A phenylalanine in a loop, followed by a pair of prolines, marks this site on an inhibitor I9 domain-containing protein from Aspergillus. The binder is a nanobody, numbered sequentially along its chain. All structures and outcomes here are computed, with nothing measured in the laboratory.

Target: MTSSVSIRFKSLEAFEKNNDAVMKIIREIGGTDKFVATKSFPPAYSHWALSQEAIDKLKALDGVVVQVSAEDDEDLPV

Starting nanobody: QVQLQESGGGLVQAGGSLRLSCKASGIKVRYSLTTWYRQAPGKERELVALITDGGDANTVDSVKGRFTISRDNVQNTVYLEMNNLKPEDTAVYYCNANDFRTLLSYWGQGTQVTVSS

The predicted pose of the binder on its target:
């Protein structure tokens, strides 16, 4: 089961410290055929189809924020 | 075989300019997040500038208005144009690329920039 997520960093320091770990987690556990960096600085990543295991590991990284969307439901509760 | 090669460093007087190049082979910069870091003697490596796969370029505040990052997808090269250089810009400058197709990360070996008074 996978979920659509966006991943962002709370600060430039968090990006410097954790970006390599973010990429490693996604490559080894989650994987996706779609990856998009946003205009933000530090960059945010979106359109990942990640397993819950990958999401949990990303959330454990200090300063990494994962926002999860429901799969196949583009209308998120407000 | 993936390789990032930095070039364009050297010795320059304060107020001068240099353009660094990061030429990639084995990956495409158009599908990568490419970042310039620098490391001065006795200091930790720090972020300087980045350009996303979508072409969105950003620099850190300490170099804003003086440094510009850009990309040439045909030459497969990312540039760091450095103007109004100051002695505190003296460092080894490194290119890092995160290839979004494989999610692998690559580093160049660095190029020395030395700014004299």
């Amino acid at each position: 089961m996978t979920s659509s997520v966006s991943i962002r960093f709370k600060s430039l320091e968090a990006f410097e410290k954790n970006n390599d770990a973010v990429m490693k987690i996604i490559r080894e556990i989650g994987g996706t055929d779609k990856f998009v960096a946003t205009k933000s600085f530090p960059p945010a990543y979106s359109h990942w189809a990640l397993s819950q295991e990958a999401i949990d590991k990303l959330k454990a990284l200090d300063g990494v924020v994962v926002q999860v969307s429901a799969e196949d439901d583009e209308d998120l509760p407000v | 075989q993936v390789q990032l090669q930095e070039s364009g460093g050297g010795l320059v007087q304060a107020g001068g300019s240099l353009r660094l190049s990061c030429k990639a082979s084995g990956i495409k910069v158009r599908y990568s997040l490419t970042t310039w870091y620098r490391q001065a003697p006795g200091k930790e490596r720090e972020l300087v500038a980045l350009i996303t796969d979508g072409g969105d370029a950003n620099t850190v505040d300490s170099v804003k208005g003086r440094f510009t990052i850009s990309r040439d997808n045909v030459q497969n090269t990312v540039y760091l144009e450095m103007n109004n250089l100051k002695p505190e810009d003296t460092a080894v400058y490194y290119c890092n690329a995160n290839d979004f197709r494989t999610l692998l990360s690559y580093w160049g070996q660095g190029t020395q920039v030395t700014v004299s008074s």

Each variant is compared with the reference, the best design up to that point, which is initially the starting nanobody.

## Position 58

N58, in the binder's CDR2, rests against that loop phenylalanine, the target's F41. What does N58E do?

Prediction: Binding is expected to diminish. The variant has no reliable placement on the target. A negative charge beside an aromatic ring may be a poor trade, at least with the rest of CDR2 unchanged.

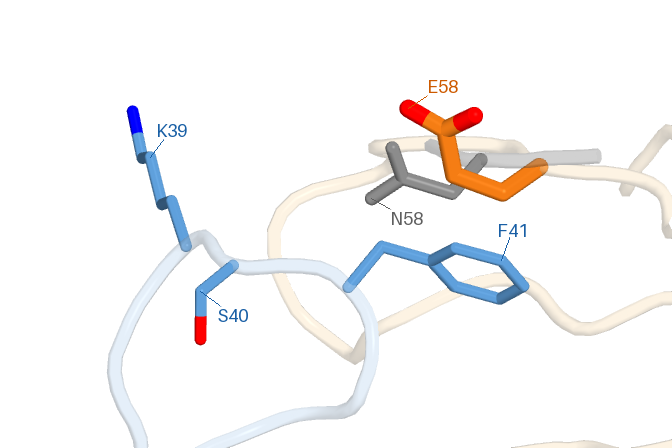
N58E near the target's K39, S40 and F41, with the old side chain gray, the new one orange and target residues blue. Each close-up shows one of several predicted models, with close polar atoms joined by dashes; the text follows the consensus of the predictions, so the two can differ.

## Positions 56 and 105

The binder's D56 (CDR2) lies against the target's K39, and S105 (CDR3) grazes the target's D20. How do D56E and S105R fare together?

Prediction: The modelled interaction gets much weaker, and the pose is uncertain. Both new residues are opposite in charge to their target neighbors, so charge matching does not explain the result. Either longer side chain may be hard to fit.

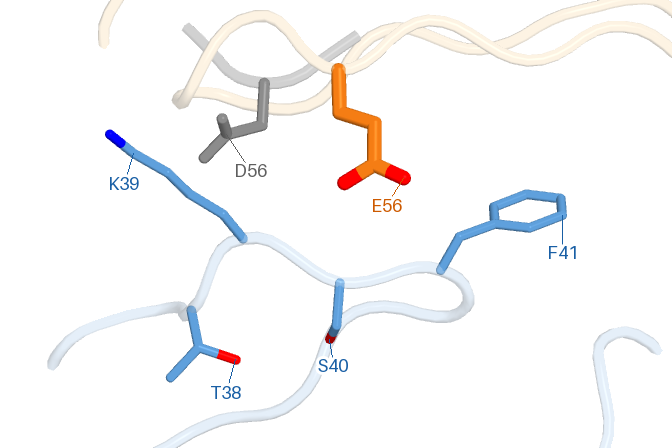
D56E beside the target's K39, S40 and F41.

## Positions 33 and 100

L33 in the binder's CDR1 meets the target's F15 and P43, while F100 in CDR3 covers the target's M23, F35, A37 and Y45. What follows from L33E with F100V?

Prediction: Predicted affinity is far lower, with no dependable pose. Glutamate brings charge to a nonpolar patch, and valine has much less reach than phenylalanine. Either could be responsible.

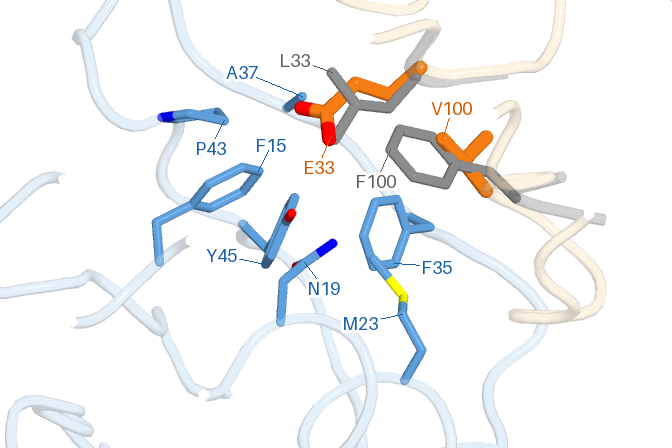
L33E and F100V laid onto the reference pose, near the target's F15, M23, F35 and P43.

## Positions 58 and 59

In the binder's CDR2, N58 leans on the target's F41 and T59 only brushes it. What about N58K with T59V?

Prediction: The pair comes out behind in the prediction, without a clear binding arrangement. Lysine might be repelled by the target's nearby K39, though this variant alone cannot separate the substitutions.

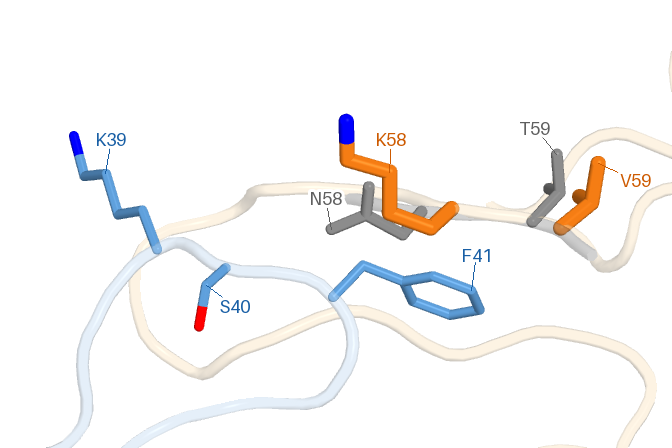
N58K and T59V near the target's K39, S40 and F41.

## Position 50

The binder's L50, in CDR2, nestles among the target's F15, F41 and P43. What is the effect of L50N?

Prediction: This substitution is computed to be strongly unfavorable, and no trustworthy pose emerges. Asparagine is close to leucine in size, but its amide needs hydrogen-bond partners that these rings hardly offer. The loss of a nonpolar fit is the likely cause.

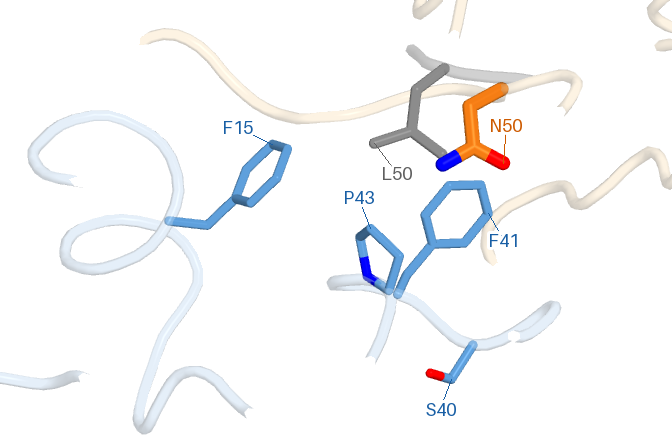
L50N among the target's F15, F41 and P43.

## Positions 53 and 98

The binder's D53 (CDR2) makes glancing contact with the target's A37, and N98 (CDR3) sits against the target's M23. How does D53N with N98A turn out?

Prediction: The variant falls far behind in the prediction and cannot be placed with confidence. Alanine may leave a gap beside the helical M23 or remove support for CDR3, but D53N could also contribute.

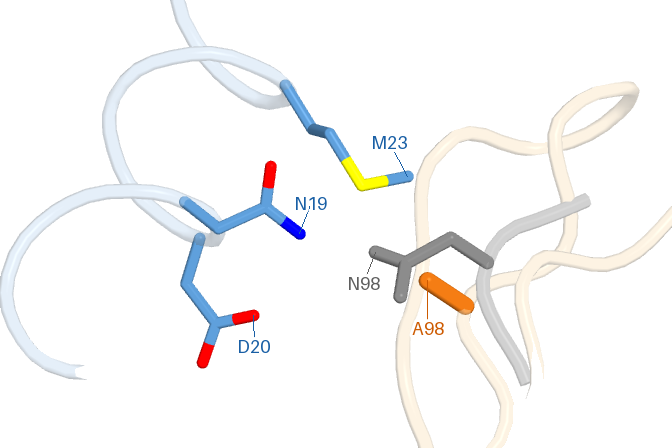
N98A near the target's N19, D20 and M23.

## Positions 52 and 103

T52 in the binder's CDR2 touches the target's A37, and L103 in CDR3 fits among the target's I26, R27, F35 and W48. What happens with T52F and L103E?

Prediction: The pair is predicted to diminish binding greatly, leaving the pose unresolved. Although glutamate could pair with R27, it would put a charge in a mostly hydrophobic pocket. That makes L103E a plausible, unproven cause.

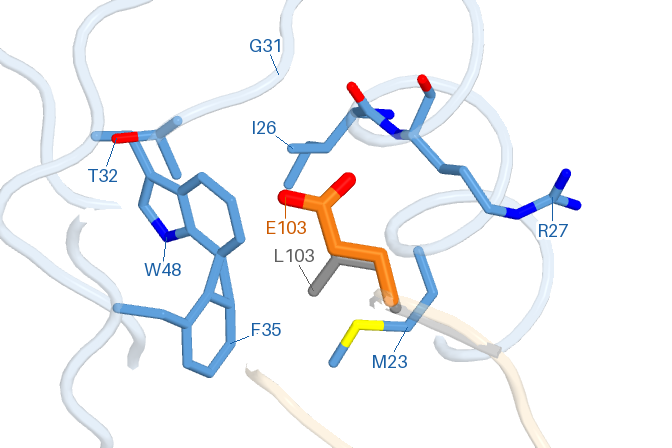
L103E laid onto the reference pose, near the target's I26, R27, F35 and W48.

## Positions 50 and 100

The binder's L50 contacts the target's F15, F41 and P43, and its F100 contacts the target's M23, F35, A37 and Y45. Where do L50I and F100A lead?

Prediction: Predicted affinity drops steeply, and the model settles on no convincing pose. Both positions stay nonpolar, so that property alone seems insufficient. Alanine removes the whole ring, while isoleucine branches closer to the backbone than leucine and may fit differently.

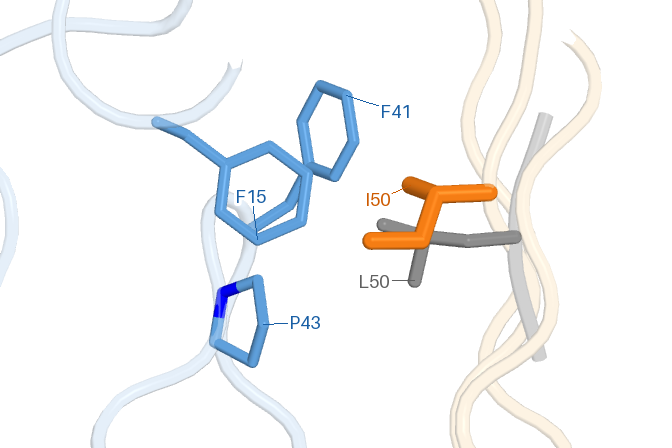
L50I beside the target's F15, F41 and P43.

## Position 59

The binder's T59 lies at the fringe of the target's F41. What does T59V do by itself?

Prediction: The modelled interaction is essentially unchanged, and the reference stays. Valine has threonine's shape and makes the same faint contact, so the hydroxyl seems dispensable. This points to N58K as the likelier problem in the earlier pair.

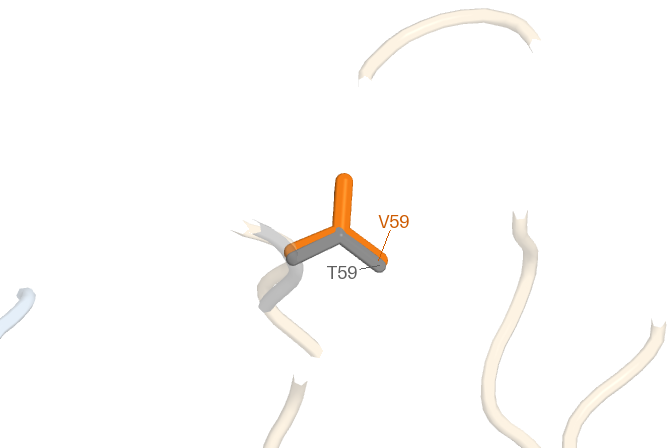
T59V, with no target residue close enough to be drawn.

## Positions 100 and 105

In the binder's CDR3, F100 spans the target's M23, F35, A37 and Y45, while S105 skims the target's D20. What comes of F100R with S105Y?

Prediction: The combination is computed to be highly unfavorable, and its placement is unreliable. Arginine brings charge to a largely nonpolar surface, and tyrosine may crowd the helix around D20. Their effects cannot be separated.

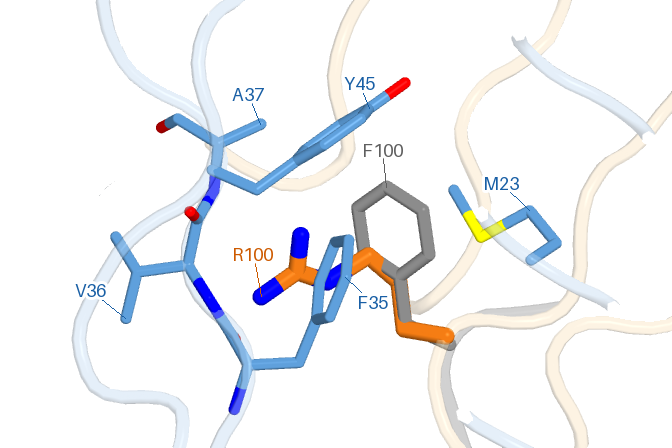
F100R laid onto the reference pose, near the target's M23, F35, A37 and Y45.

## Positions 100 and 103

The binder's F100 and L103 both touch the target's F35, with F100 also reaching Y45 and L103 also reaching I26 and R27. How do F100Y and L103Y compare?

Prediction: The modelled interaction becomes far weaker, with no well-defined pose. Each substitution adds bulk and a hydroxyl, perhaps more than the space around F35 accepts.

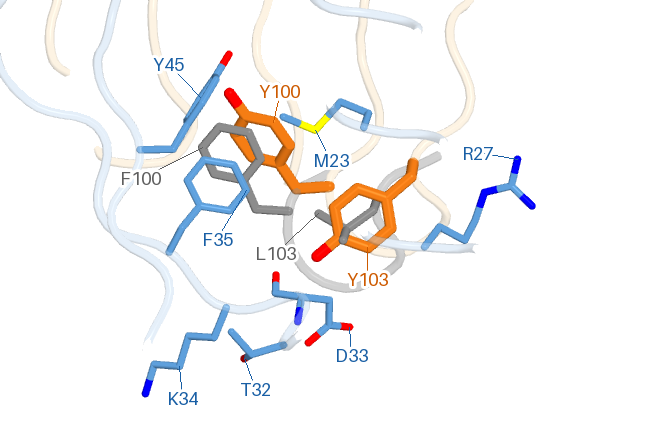
F100Y and L103Y near the target's M23, R27, F35 and Y45.

## Positions 52 and 58

In the binder's CDR2, T52 meets the target's A37 and N58 meets its F41. What results from combining T52F and N58E?

Prediction: The pair is predicted to boost binding and becomes the reference. F52 now lies against the target's K39 and P43, while E58 stays on F41. Elsewhere, the binder's W107 gains a hydrogen bond to the target's D20, and the binder's E44 forms a salt bridge with the target's K17, though it also nears the like-charged E13.

Since N58E alone comes out behind, the ring's fit against proline and the lysine's hydrocarbon stem probably drives the gain, alone or in cooperation with E58. It also strengthens the suspicion against L103E, the earlier partner of T52F.

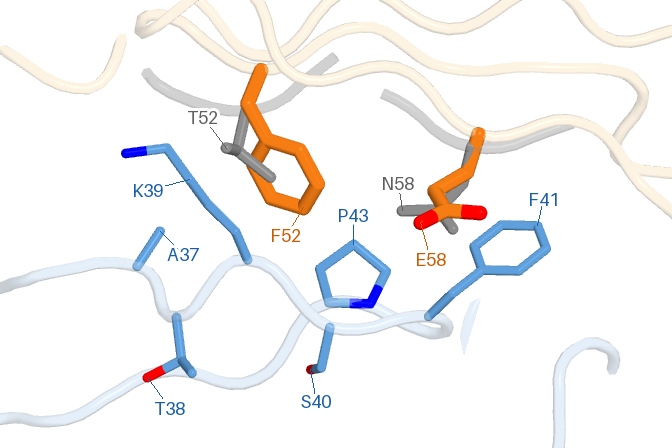
T52F and N58E near the target's A37, K39, F41 and P43.

## Position 105

In this reference, the binder's S105 forms a hydrogen bond with the target's D20. What does S105D do?

Prediction: Predicted affinity is much lower, and the pose becomes doubtful. Aspartate replaces a small hydrogen-bond donor with a negative charge facing another. Repulsion and the lost bond are likely reasons.

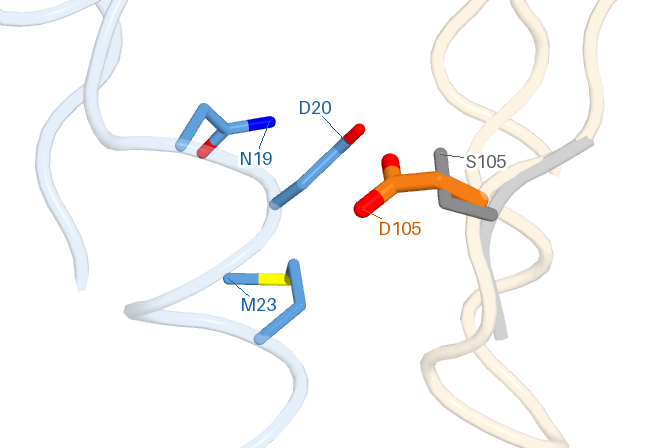
S105D laid onto the reference pose, near the target's N19, D20 and M23.

## Positions 101 and 103

In the binder's CDR3, R101 just reaches the target's T32, and L103 is lodged among the target's I26, R27, T32 and F35. What about R101S with L103F?

Prediction: The variant comes out well behind in the prediction, lacking a credible pose. Phenylalanine may be too broad for the pocket, as tyrosine may be, although losing the arginine could matter too.

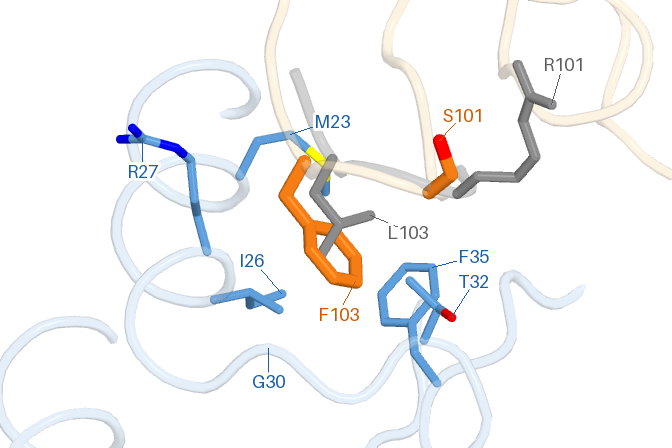
R101S and L103F near the target's I26, R27, T32 and F35.

## Positions 101 and 104

The binder's R101 lightly contacts the target's T32, and its L104, also in CDR3, lies along the target's R27. How do R101L and L104Q fare?

Prediction: Together they are computed to be unfavorable. L101 keeps the light contact, and Q104 stays against R27 while adding a hydrogen bond to it. These contacts do not explain the decline, and they show that an extra hydrogen bond need not raise predicted affinity.

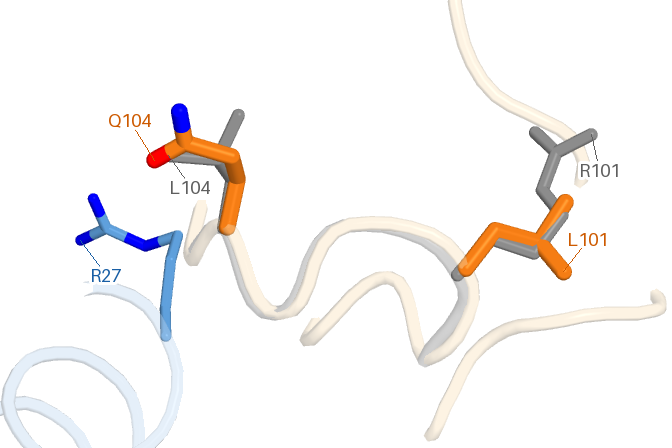
R101L and L104Q with the target's R27.

## Position 100

The binder's F100 now rests on the target's F35, A37 and Y45. What is the effect of F100L alone?

Prediction: The modelled interaction gets stronger, and F100L is carried forward. L100 retains only the A37 contact, while the binder's R101 gains a backbone hydrogen bond to the target's T32. The binder's E44 loses its salt bridge, and W107 its hydrogen bond.

The contacts alone do not account for the gain. Leucine may let CDR3 settle differently while keeping more nonpolar reach than valine or alanine, though those were tried only in pairs on the starting design.

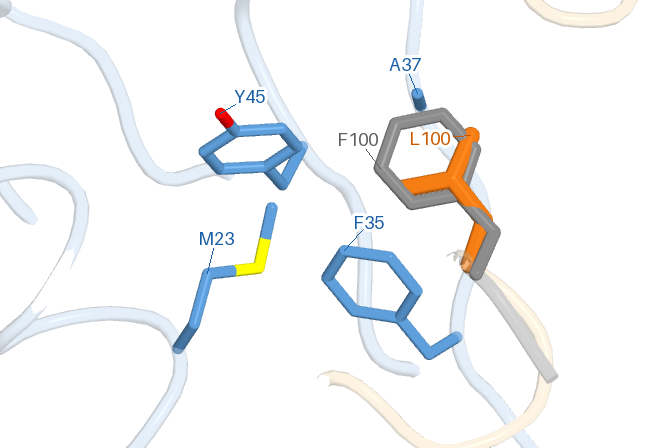
F100L near the target's M23, F35, A37 and Y45.

## Positions 53 and 104

The binder's D53 now has no steady contact with the target, while its L104 lies against the target's R27. What follows from D53N with L104Y?

Prediction: The pair comes out ahead in the prediction, and both substitutions enter the reference. N53 remains clear of the target, Y104 rests on R27, and the binder's W107 regains its hydrogen bond to the target's D20.

An aromatic ring suits arginine's flat, charged end, which could explain the gain, but neither substitution is isolated. The presence of D53N here makes N98A the likelier cause of the earlier decline.

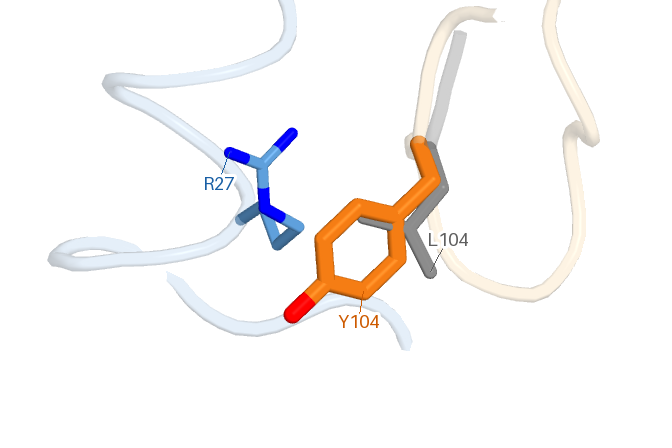
L104Y beside the target's R27.

## Positions 102 and 105

In the binder's CDR3, T102 sits at the edge of the target's R27 and T32, and S105 is hydrogen-bonded to the target's D20. What do T102H and S105N do?

Prediction: They are predicted to diminish binding sharply, with no secure pose, so the reference stays. Asparagine can donate a hydrogen bond but may be too large here, in keeping with the other replacements of S105. Histidine could also disturb the loop.

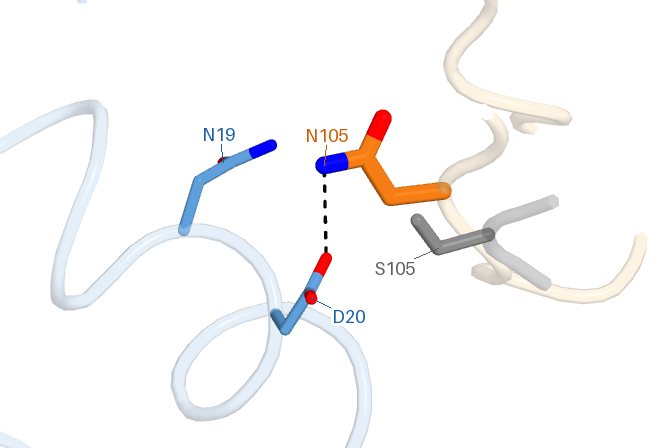
S105N near the target's N19 and D20.

## What the target asks of a binder

The best design carries T52F, D53N, N58E, F100L and L104Y. It comes out far ahead of the start in the prediction, with moderate confidence in its modelled interface.

Final nanobody: QVQLQESGGGLVQAGGSLRLSCKASGIKVRYSLTTWYRQAPGKERELVALIFNGGDAETVDSVKGRFTISRDNVQNTVYLEMNNLKPEDTAVYYCNANDLRTLYSYWGQGTQVTVSS

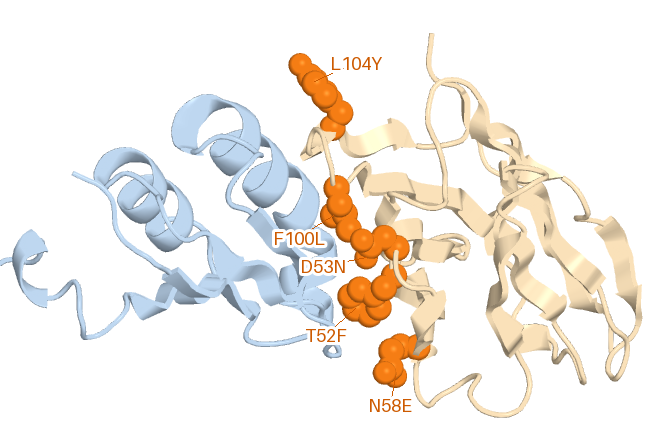
The final complex, with the target pale blue, the binder pale orange and side chains that differ from the start as orange spheres.

Around the target's F15, F41 and P43, the predictions favor nonpolar contact from the binder's L33, L47 and L50, with an aromatic ring at 52 against the target's K39 and P43. The binder's D56 forms a salt bridge with K39, and its E58 is supported only in combination with F52.

In CDR3, they favor leucine at 100 against the target's A37 and leucine at 103 among the target's M23, I26, R27, T32 and F35. Tyrosine at 104, tried only with N53, suits the target's R27. The binder's N98 beside M23 and its small donor S105 facing D20 appear worth keeping.

The predictions argue most directly against asparagine at the binder's position 50 and aspartate at 105. On the less certain evidence of paired substitutions, they also disfavor charge at 33, 100 or 103, very small residues at 98 or 100, aromatic rings at 103, and extra bulk at 105.